# Fitting a minibinder to a bacterial nucleotide-binding protein

A proline in a surface loop marks this site on a bacterial nucleotide-binding protein. Beside it, helices offer hydrophobic and charged side chains to a 65-residue helical minibinder.

Target: MITSVDTNIILDLLIPGEPFSESSKVLLDRHLAKGKLIICEVVFAELAAGFPTEEELGCFLADTGMKVVSSNDRALFLAGSRWAEYSRRSARSRLLCGKCGHAFEVSCPECGTILGKRLHVLADFLIGAHALVQADCLLSRDLGLYRTYFADLKVVNSI

Starting binder: SEEELKKRVEEVIKTLIEKGSKEAYKKFKEVYNSLNPEEQFILLRLLRHRVWQYYREEGYFKAFQ

Here is the predicted structure of the unmutated complex.
């Protein structure tokens, strides 16, 4: 069994007493016992922000039993396809105030371009597509866009 | 400053060692919530790296091997 691991599962391990830390470790231990743990290059890059050297990140991956498996062309194309579907739908989405829920549009005062959120989720699409093409499931606490745009992907978020 | 944030991280690690993970999490949350977003990002990066070093010394992840 090949299990891909999202960044949020990994980062929860590294805050002492974090409410999800123990369950994330149990999930990782169980899936490593069933086979291989892999991460894609996007997850690797996100983790790299927290390590001063590539060697130290390599040591962390070795300690945790995770291997980097780069996205192949099929995974990359799939990510773009699902992201295009998302981008088409979100071109109609308005921004919502996080406090009161009021819907509004924001435009650049210089050129008038309507601003949206679609570019902030490309990483999730890359992670989801890599897991769908190159693994059997994805460990992630955030089901987010996976439910809508990767309904064919098995996402495991709890023990 | 980054040096001040490193000192705050060591306070969290000291709490972890002396009082356990639950109290360390409380200490972390207090420090985190006192910071602006830029400082919060730096704190998390420093904390996670330092926590991994501590866990490596304690063999926490060696159970995967």
């Amino acid at each position: 069994m090949i299990t891909s691991v999202d960044t949020n599962i990994i980062l929860d391990l590294l805050i002492p007493g974090e409410p999800f830390s123990e369950s994330s470790k149990v999930l990782l231990d169980r899936h490593l016992a069933k086979g291989k743990l892999i991460i894609c290059e996007v997850v690797f890059a996100e983790l790299a922000a927290g390590f001063p050297t590539e060697e130290e990140l390599g040591c962390f991956l070795a300690d945790t039993g995770m291997k980097v498996v780069s996205s192949n062309d099929r995974a990359l194309f799939l990510a773009g396809s699902r992201w295009a579907e998302y981008s088409r739908r979100s071109a109609r989405s308005r921004l919502l105030c996080g406090k009161c829920g009021h819907a509004f549009e924001v435009s650049c005062p210089e050129c008038g371009t309507i601003l949206g959120k679609r570019l902030h989720v490309l990483a999730d699409f890359l992670i989801g597509a890599h897991a769908l093409v190159q693994a059997d499931c994805l460990l992630s606490r955030d089901l987010g866009l996976y439910r809508t745009y990767f309904a064919d992907l098995k996402v495991v978020n709890s023990i | 400053s980054e040096e001040e944030l490193k000192k705050r991280v060591e306070e969290v690690i000291k709490t972890l060692i002396e009082k356990g993970s639950k109290e360390a999490y409380k200490k972390f949350k207090e420090v985190y919530n006192s910071l602006n977003p830029e400082e919060q990002f730096i704190l998390l990066r420093l904390l996670r790296h330092r926590v991994w070093q501590y866990y490596r010394e304690e063999g926490y992840f060696k159970a995967f091997q």

Every structure and outcome here is a computed prediction, untested in the laboratory. Each variant mutates the working design, the best binder so far, and replaces it only if predicted to bind better.

## 1. R56Q+F61Y

Binder Arg56 forms a salt bridge with target Asp63, and binder Phe61 lies against target Leu13, Leu14, Phe60, Asp63 and Thr64. Does the binder attach better after R56Q+F61Y?

Result: No, it is predicted to attach less well. The bridge disappears, and the tyrosine hydrogen-bonds to the target's Leu13 backbone but packs only against Leu14. Either loss could be responsible.

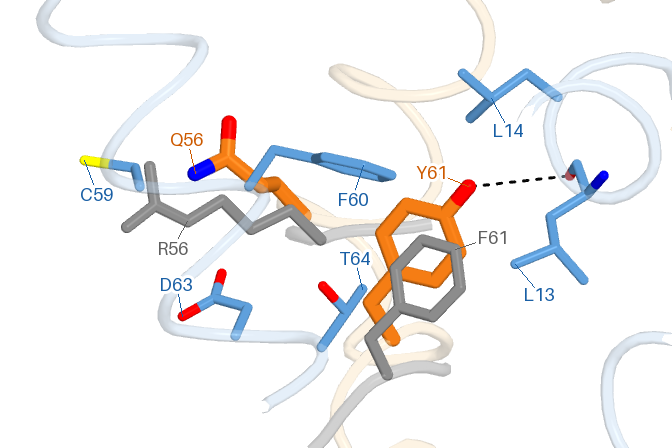
F61Y and R56Q near target Leu13, Leu14 and Asp63, with old side chains gray, new ones orange and target residues blue. In every panel, a dashed line is a polar contact in that particular model; the text goes by what most predictions agree on, which may be fewer bonds.

## 2. F28K+R45Q

Binder Phe28 touches target Ile15, and binder Arg45 rests on target Ala49 and Gly50. What does F28K+R45Q do to affinity?

Result: It lowers predicted affinity. The lysine still touches Ile15, and the glutamine hydrogen-bonds to Gly50's backbone. A charged group may suit hydrophobic Ile15 less than a ring does.

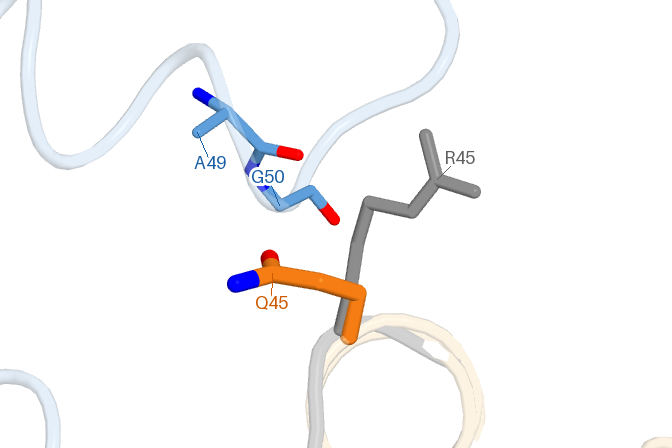
R45Q beside target Ala49 and Gly50.

## 3. L16S+R45G

Binder Leu16, in helix 1, meets target Pro16, while binder Arg45, in helix 3, meets target Ala49 and Gly50. Is L16S+R45G an upgrade or a downgrade?

Result: A large predicted downgrade. The serine only grazes Pro16, and the glycine only grazes Gly50. Besides giving up packing, glycine may destabilize its helix.

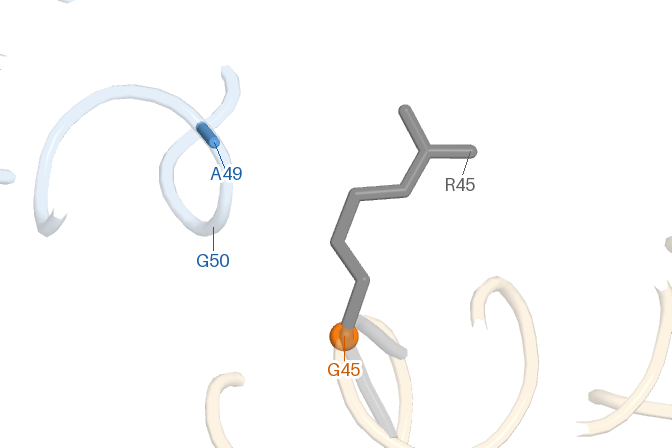
R45G beside target Ala49 and Gly50.

## 4. L16F+H49N

Binder Leu16 touches target Pro16; binder His49 touches target Phe51 and Pro52 and hydrogen-bonds to Glu56. Does L16F+H49N disrupt association?

Result: Yes, predicted association is severely disrupted. No reliable pose emerges, so contacts cannot explain why.

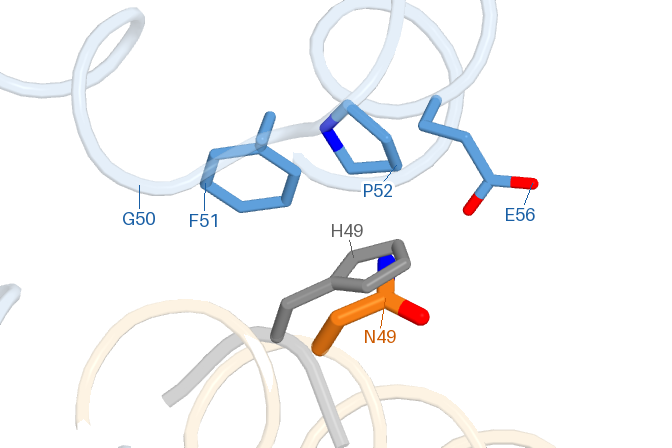
H49N near target Phe51, Pro52 and Glu56.

## 5. F28M+R48K

Binder Phe28 and Arg48 share target Ile15, and the arginine also lies along target Leu11 and Leu14. F28M+R48K: keep or toss?

Result: Toss; predicted binding worsens greatly. Although the mutations preserve hydrophobicity and charge, the binder cannot be placed with confidence. Side-chain shape may matter at either position.

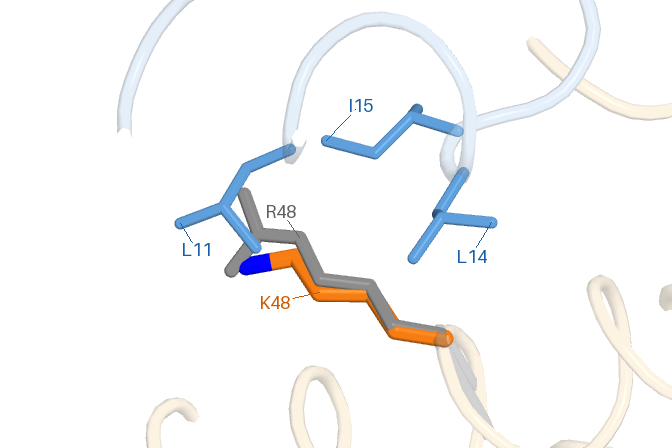
R48K near target Leu11, Leu14 and Ile15.

## 6. V31I+A63D

Binder Val31 has no steady target contact, and binder Ala63, in helix 4, brushes target Lys25. Does the binder attach better after V31I+A63D?

Result: Yes, it is predicted to attach better, and both mutations join the working design. Binder Asp63 forms a salt bridge with target Lys25, and binder Arg48 gains a hydrogen bond to the target's Leu11 backbone. Charge pairing probably helps, though the isoleucine, still off the interface, could contribute indirectly.

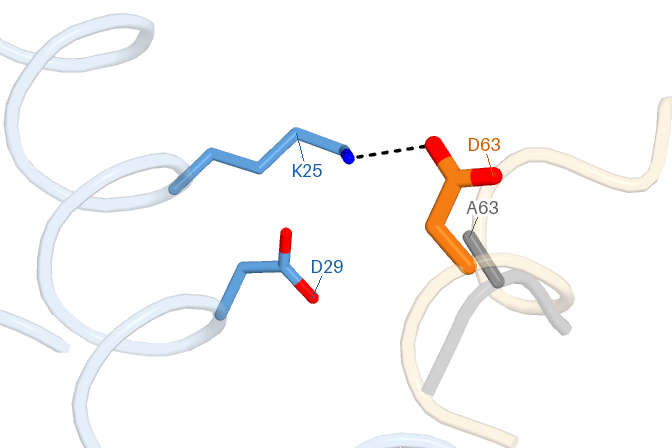
A63D near target Lys25 and Asp29.

## 7. V51Y+R56L

In helix 3, binder Val51 sits against target Leu14 and Pro16, and binder Arg56 pairs with target Asp63. What does V51Y+R56L do to affinity?

Result: It lowers predicted affinity. The tyrosine adds contact with target Ile15, but leucine cannot keep the salt bridge, and binder Trp52 leaves target Glu56 and Cys59. Lost charge or added bulk could be the cause.

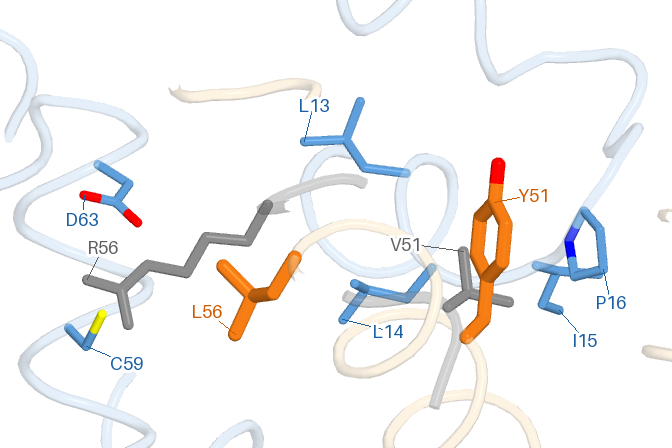
V51Y and R56L near target Leu14, Pro16 and Asp63.

## 8. Y25V+D63N

Binder Tyr25, in helix 2, covers target loop residues Ile15, Gly17, Glu18 and Pro19; binder Asp63 pairs with target Lys25. Is Y25V+D63N an upgrade or a downgrade?

Result: A steep predicted downgrade, with no dependable pose. Valine is plausibly too short to span the loop, and asparagine lacks the charge for a salt bridge.

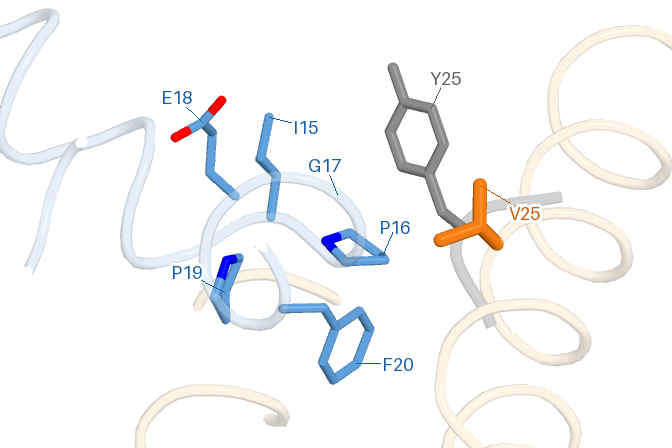
Y25V beside the target loop from Ile15 to Phe20.

## 9. F28Y+F64I

Binder Phe28 touches target Ile15, while binder Phe64, in helix 4, nestles among target Lys25, Leu28, Leu32 and Thr64. Does F28Y+F64I disrupt association?

Result: Yes, modelled association is disrupted. The tyrosine retains Ile15, but the isoleucine makes no lasting contact, suggesting that this patch needs the ring's reach.

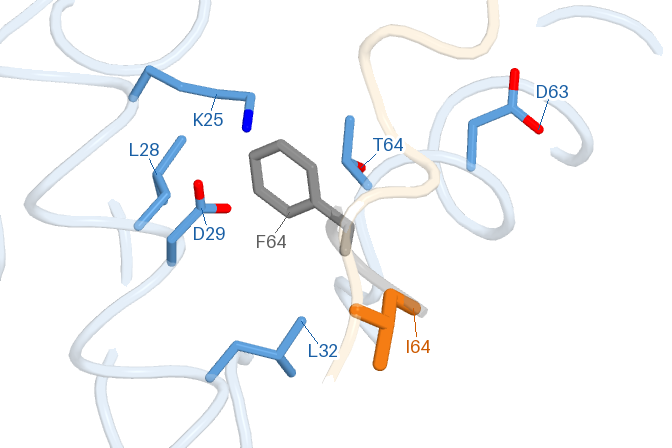
F64I near target Lys25, Leu28, Leu32 and Thr64.

## 10. S21T+R48M+H49W

Binder Ser21 skims target Pro16 and Gly17. Binder Arg48 lies along target Leu11, Leu14 and Ile15, and binder His49 hydrogen-bonds to target Glu56. S21T+R48M+H49W: keep or toss?

Result: Toss; predicted binding worsens sharply. The pose is too uncertain to implicate any one mutation.

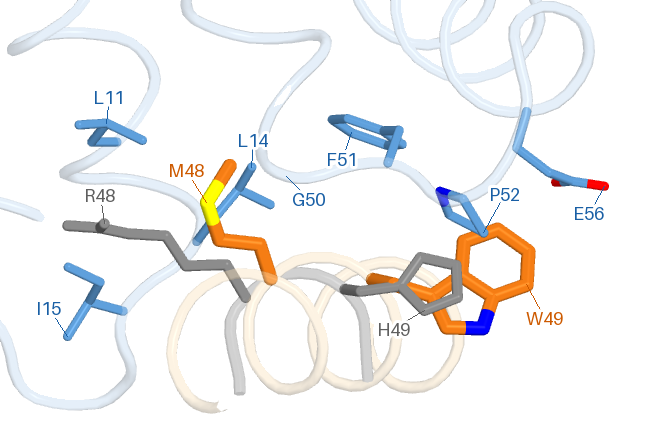
R48M and H49W near target Leu11, Ile15, Pro52 and Glu56.

## 11. H49Y+V51T+W52Y

Binder His49 meets target Pro52 and Glu56, and binder Val51 meets target Leu14 and Pro16. Binder Trp52 touches target Phe51, Glu56, Cys59 and Phe60 and hydrogen-bonds to target Asp63. Does the binder attach better after H49Y+V51T+W52Y?

Result: Yes, it is predicted to attach better, and all three are carried forward. Binder Tyr49 keeps a hydrogen bond to target Glu56 and adds packing against it and Phe51. Binder Thr51 hydrogen-bonds to the target's Leu14 backbone, and binder Tyr52 to the target's Phe60 backbone and Asp63. Hydroxyls that bond while their side chains stay packed probably explain the shared gain.

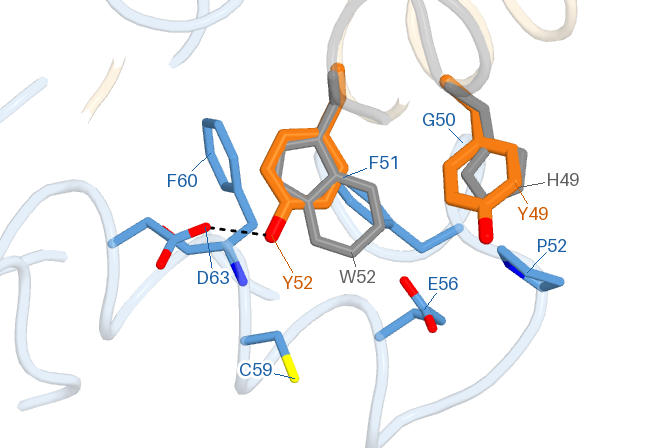
W52Y and H49Y near target Phe51, Glu56, Phe60 and Asp63.

## 12. Y52F+Y60E

Binder Tyr52 hydrogen-bonds to target Phe60 and Asp63, and binder Tyr60 leans on target Lys25. What does Y52F+Y60E do to affinity?

Result: It lowers computed affinity. Phenylalanine still packs but cannot make those bonds, and the glutamate scarcely reaches Lys25 despite their opposite charges. Both losses may count.

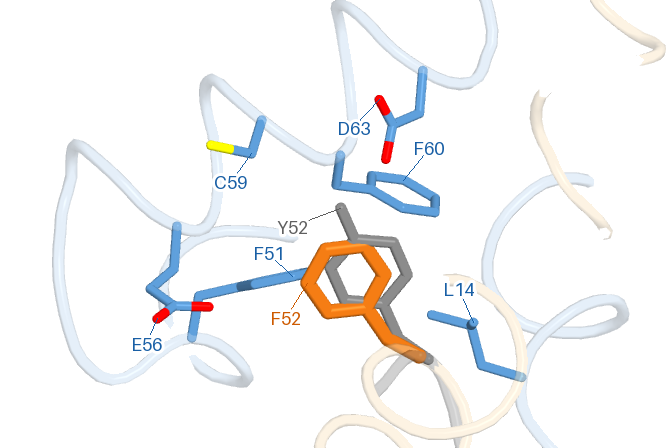
Y52F near target Phe51, Phe60 and Asp63.

## 13. F28R+R56I

Binder Phe28 touches target Ile15, and binder Arg56 now pairs with target Glu56. Is F28R+R56I an upgrade or a downgrade?

Result: A predicted downgrade, in a different pose. The new arginine bridges to target Asp63, while the isoleucine meets target Leu13, Leu14 and Pro16. Exchanging charged and hydrophobic positions may spoil the original match.

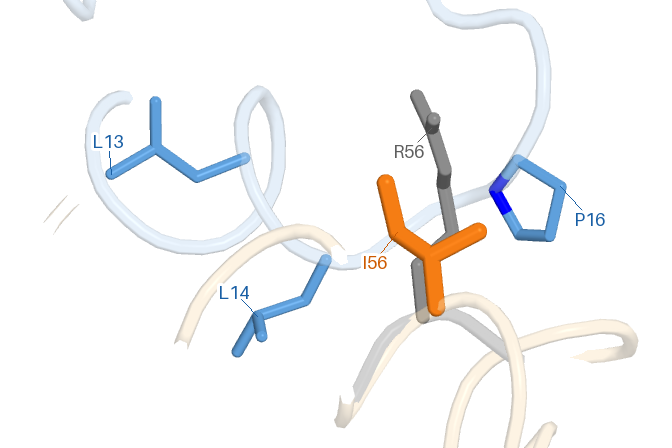
R56I near target Leu13, Leu14 and Pro16, with the old binder laid onto the variant's pose.

## 14. I13A+Y49L+D63R

Binder Ile13 grazes target Pro16, and binder Asp63 now only brushes target Lys25 and Asp29. Binder Tyr49 contacts target Phe51, Pro52 and Glu56. Does I13A+Y49L+D63R disrupt association?

Result: Yes, predicted association is disrupted. The leucine keeps the packing without the Glu56 hydrogen bond, the alanine and arginine find no steady partner, and binder Phe64 leaves target Leu28 and Thr64. The lost bond, or positive charge near Lys25, could be responsible.

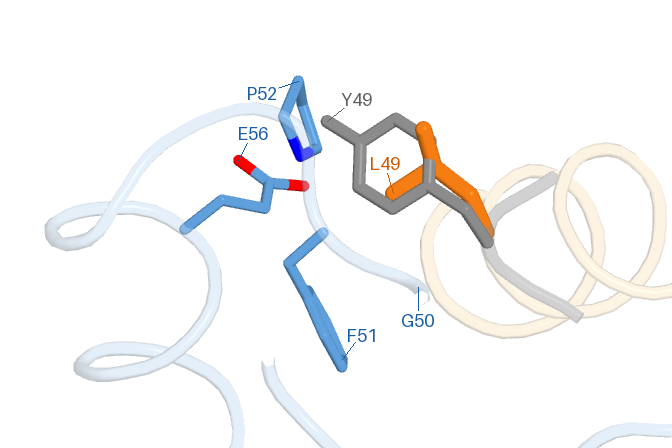
Y49L near target Phe51, Pro52 and Glu56.

## 15. L16A+S21E

Binder Leu16 rests on target Pro16, while binder Ser21, in helix 2, skims target Pro16 and Gly17. L16A+S21E: keep or toss?

Result: Keep; predicted binding improves, making this the working design. The alanine hardly reaches Pro16, but binder Glu21 packs there and hydrogen-bonds to Gly17's backbone. The glutamate seems to take over the leucine's role and add a polar anchor, though neither mutation is tried alone.

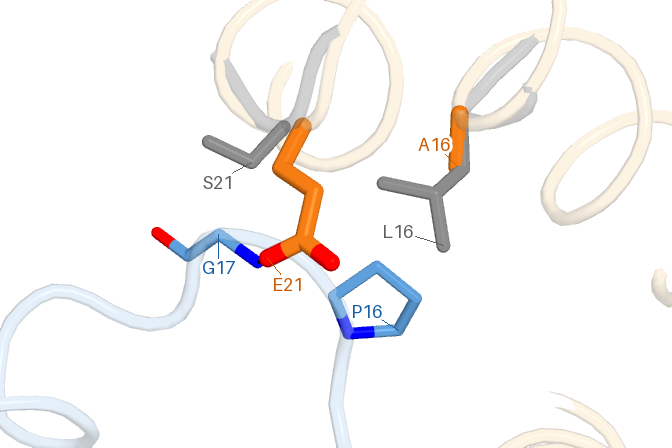
S21E and L16A beside target Pro16 and Gly17.

## 16. Y52W+Q65K

Binder Tyr52 contacts target Phe51, Phe60 and Asp63; the binder's terminal Gln65 grazes target Ala62 and Asp63. Does the binder attach better after Y52W+Q65K?

Result: No, predicted attachment is about as before, so the working design stays. Tryptophan keeps the Asp63 hydrogen bond, and added packing against target Glu56 and Cys59 may offset the lost backbone bond. The lysine merely brushes target Leu32.

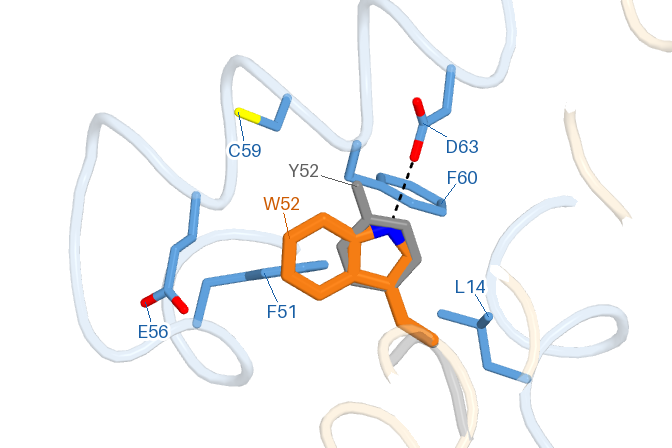
Y52W near target Phe51, Cys59, Phe60 and Asp63.

## 17. Y25V+R48Y

Binder Tyr25 covers the target's proline loop, and binder Arg48 meets target Leu11, Leu14 and Ile15. What does Y25V+R48Y do to affinity?

Result: It greatly lowers predicted affinity. The valine loses the loop, and neither the new tyrosine nor binder Phe28 holds Ile15. Uncovering the loop is a likely cause.

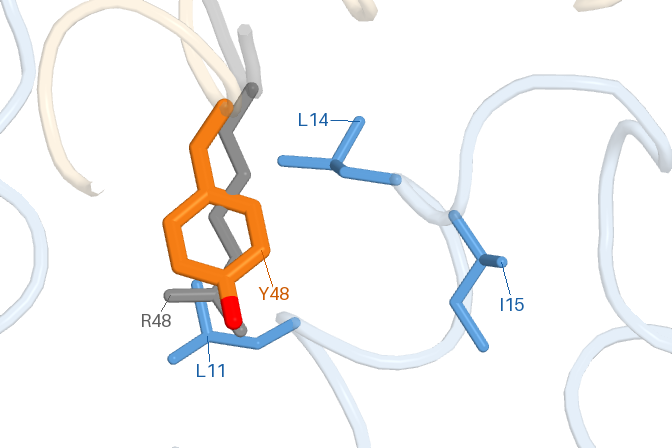
R48Y near target Leu11, Leu14 and Ile15.

## 18. A24R+R45Y

Binder Ala24 now only grazes target Pro16, as binder Arg45 does target Ala49 and Gly50. Is A24R+R45Y an upgrade or a downgrade?

Result: A large predicted downgrade. The new arginine packs against Pro16 and the tyrosine against Gly50, but binder Glu21 loses its hold on target Pro16 and Gly17, and binder Tyr25 leaves target Ile15. The added bulk may displace more useful contacts.

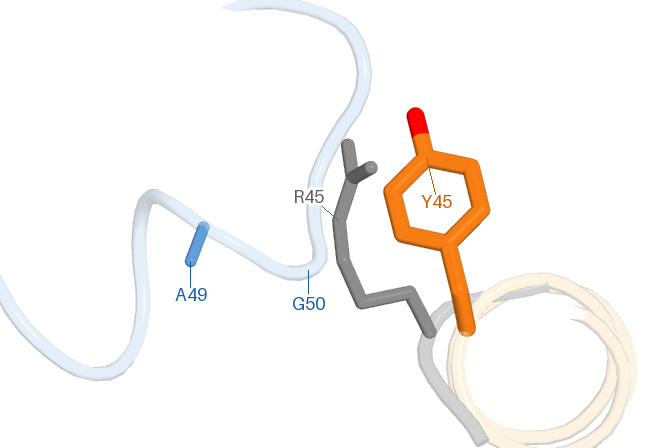
R45Y beside target Ala49 and Gly50.

## 19. E21Q+Y25V

Binder Glu21 holds target Pro16 and Gly17, and binder Tyr25 spans the same loop. Does E21Q+Y25V disrupt association?

Result: Yes, modelled association is badly disrupted. The glutamine touches Gly17 without a hydrogen bond, the valine has no steady contact, and binder Phe28, Leu47 and Arg48 lose target Ile15. Every variant containing Y25V fares far worse, which implicates the missing ring without isolating it.

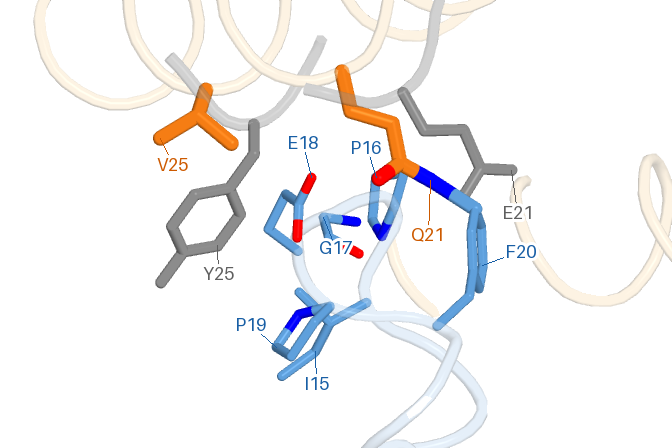
E21Q and Y25V beside the target loop from Ile15 to Phe20.

## What this target wants

The best design carries L16A+S21E+V31I+H49Y+V51T+W52Y+A63D. It is predicted to bind far better than the start, with a confidently modelled interface.

Final binder: SEEELKKRVEEVIKTAIEKGEKEAYKKFKEIYNSLNPEEQFILLRLLRYRTYQYYREEGYFKDFQ

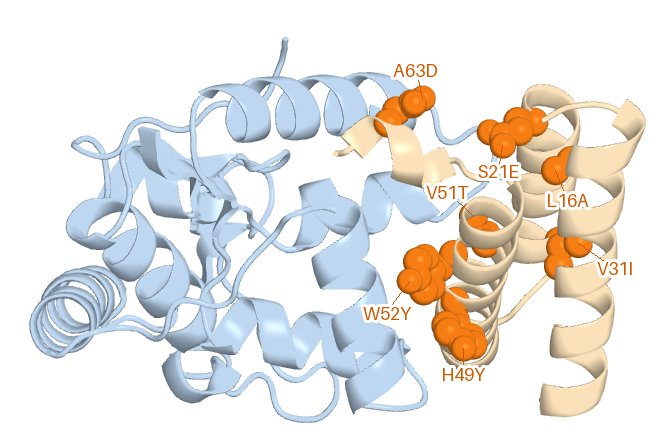
The final complex, with the target pale blue, the binder pale orange and side chains that differ from the start as orange spheres.

Around the target's proline loop, the predictions favor a binder with aromatic rings at 25 and 28, leucine at 47 and a long arginine at 48. They also favor side chains that hydrogen-bond to the target backbone while packing: glutamate at 21 and threonine at 51.

Near target Phe51, Glu56 and Phe60, they favor rings that can hydrogen-bond, namely tyrosine at binder position 49 and tyrosine or tryptophan at 52, with arginine at 56 facing the target's acidic residues. In binder helix 4, they favor Tyr60, Phe61 and Phe64 for packing, and perhaps aspartate at 63, although its salt bridge does not persist.

The predictions argue against shrinking the binder's rings at 25 or 64, replacing its arginines at 45, 48 or 56, removing hydrogen-bonding groups at 49 or 52, and crowding the loop from 24. Because every variant combines mutations, each single-position preference remains an inference.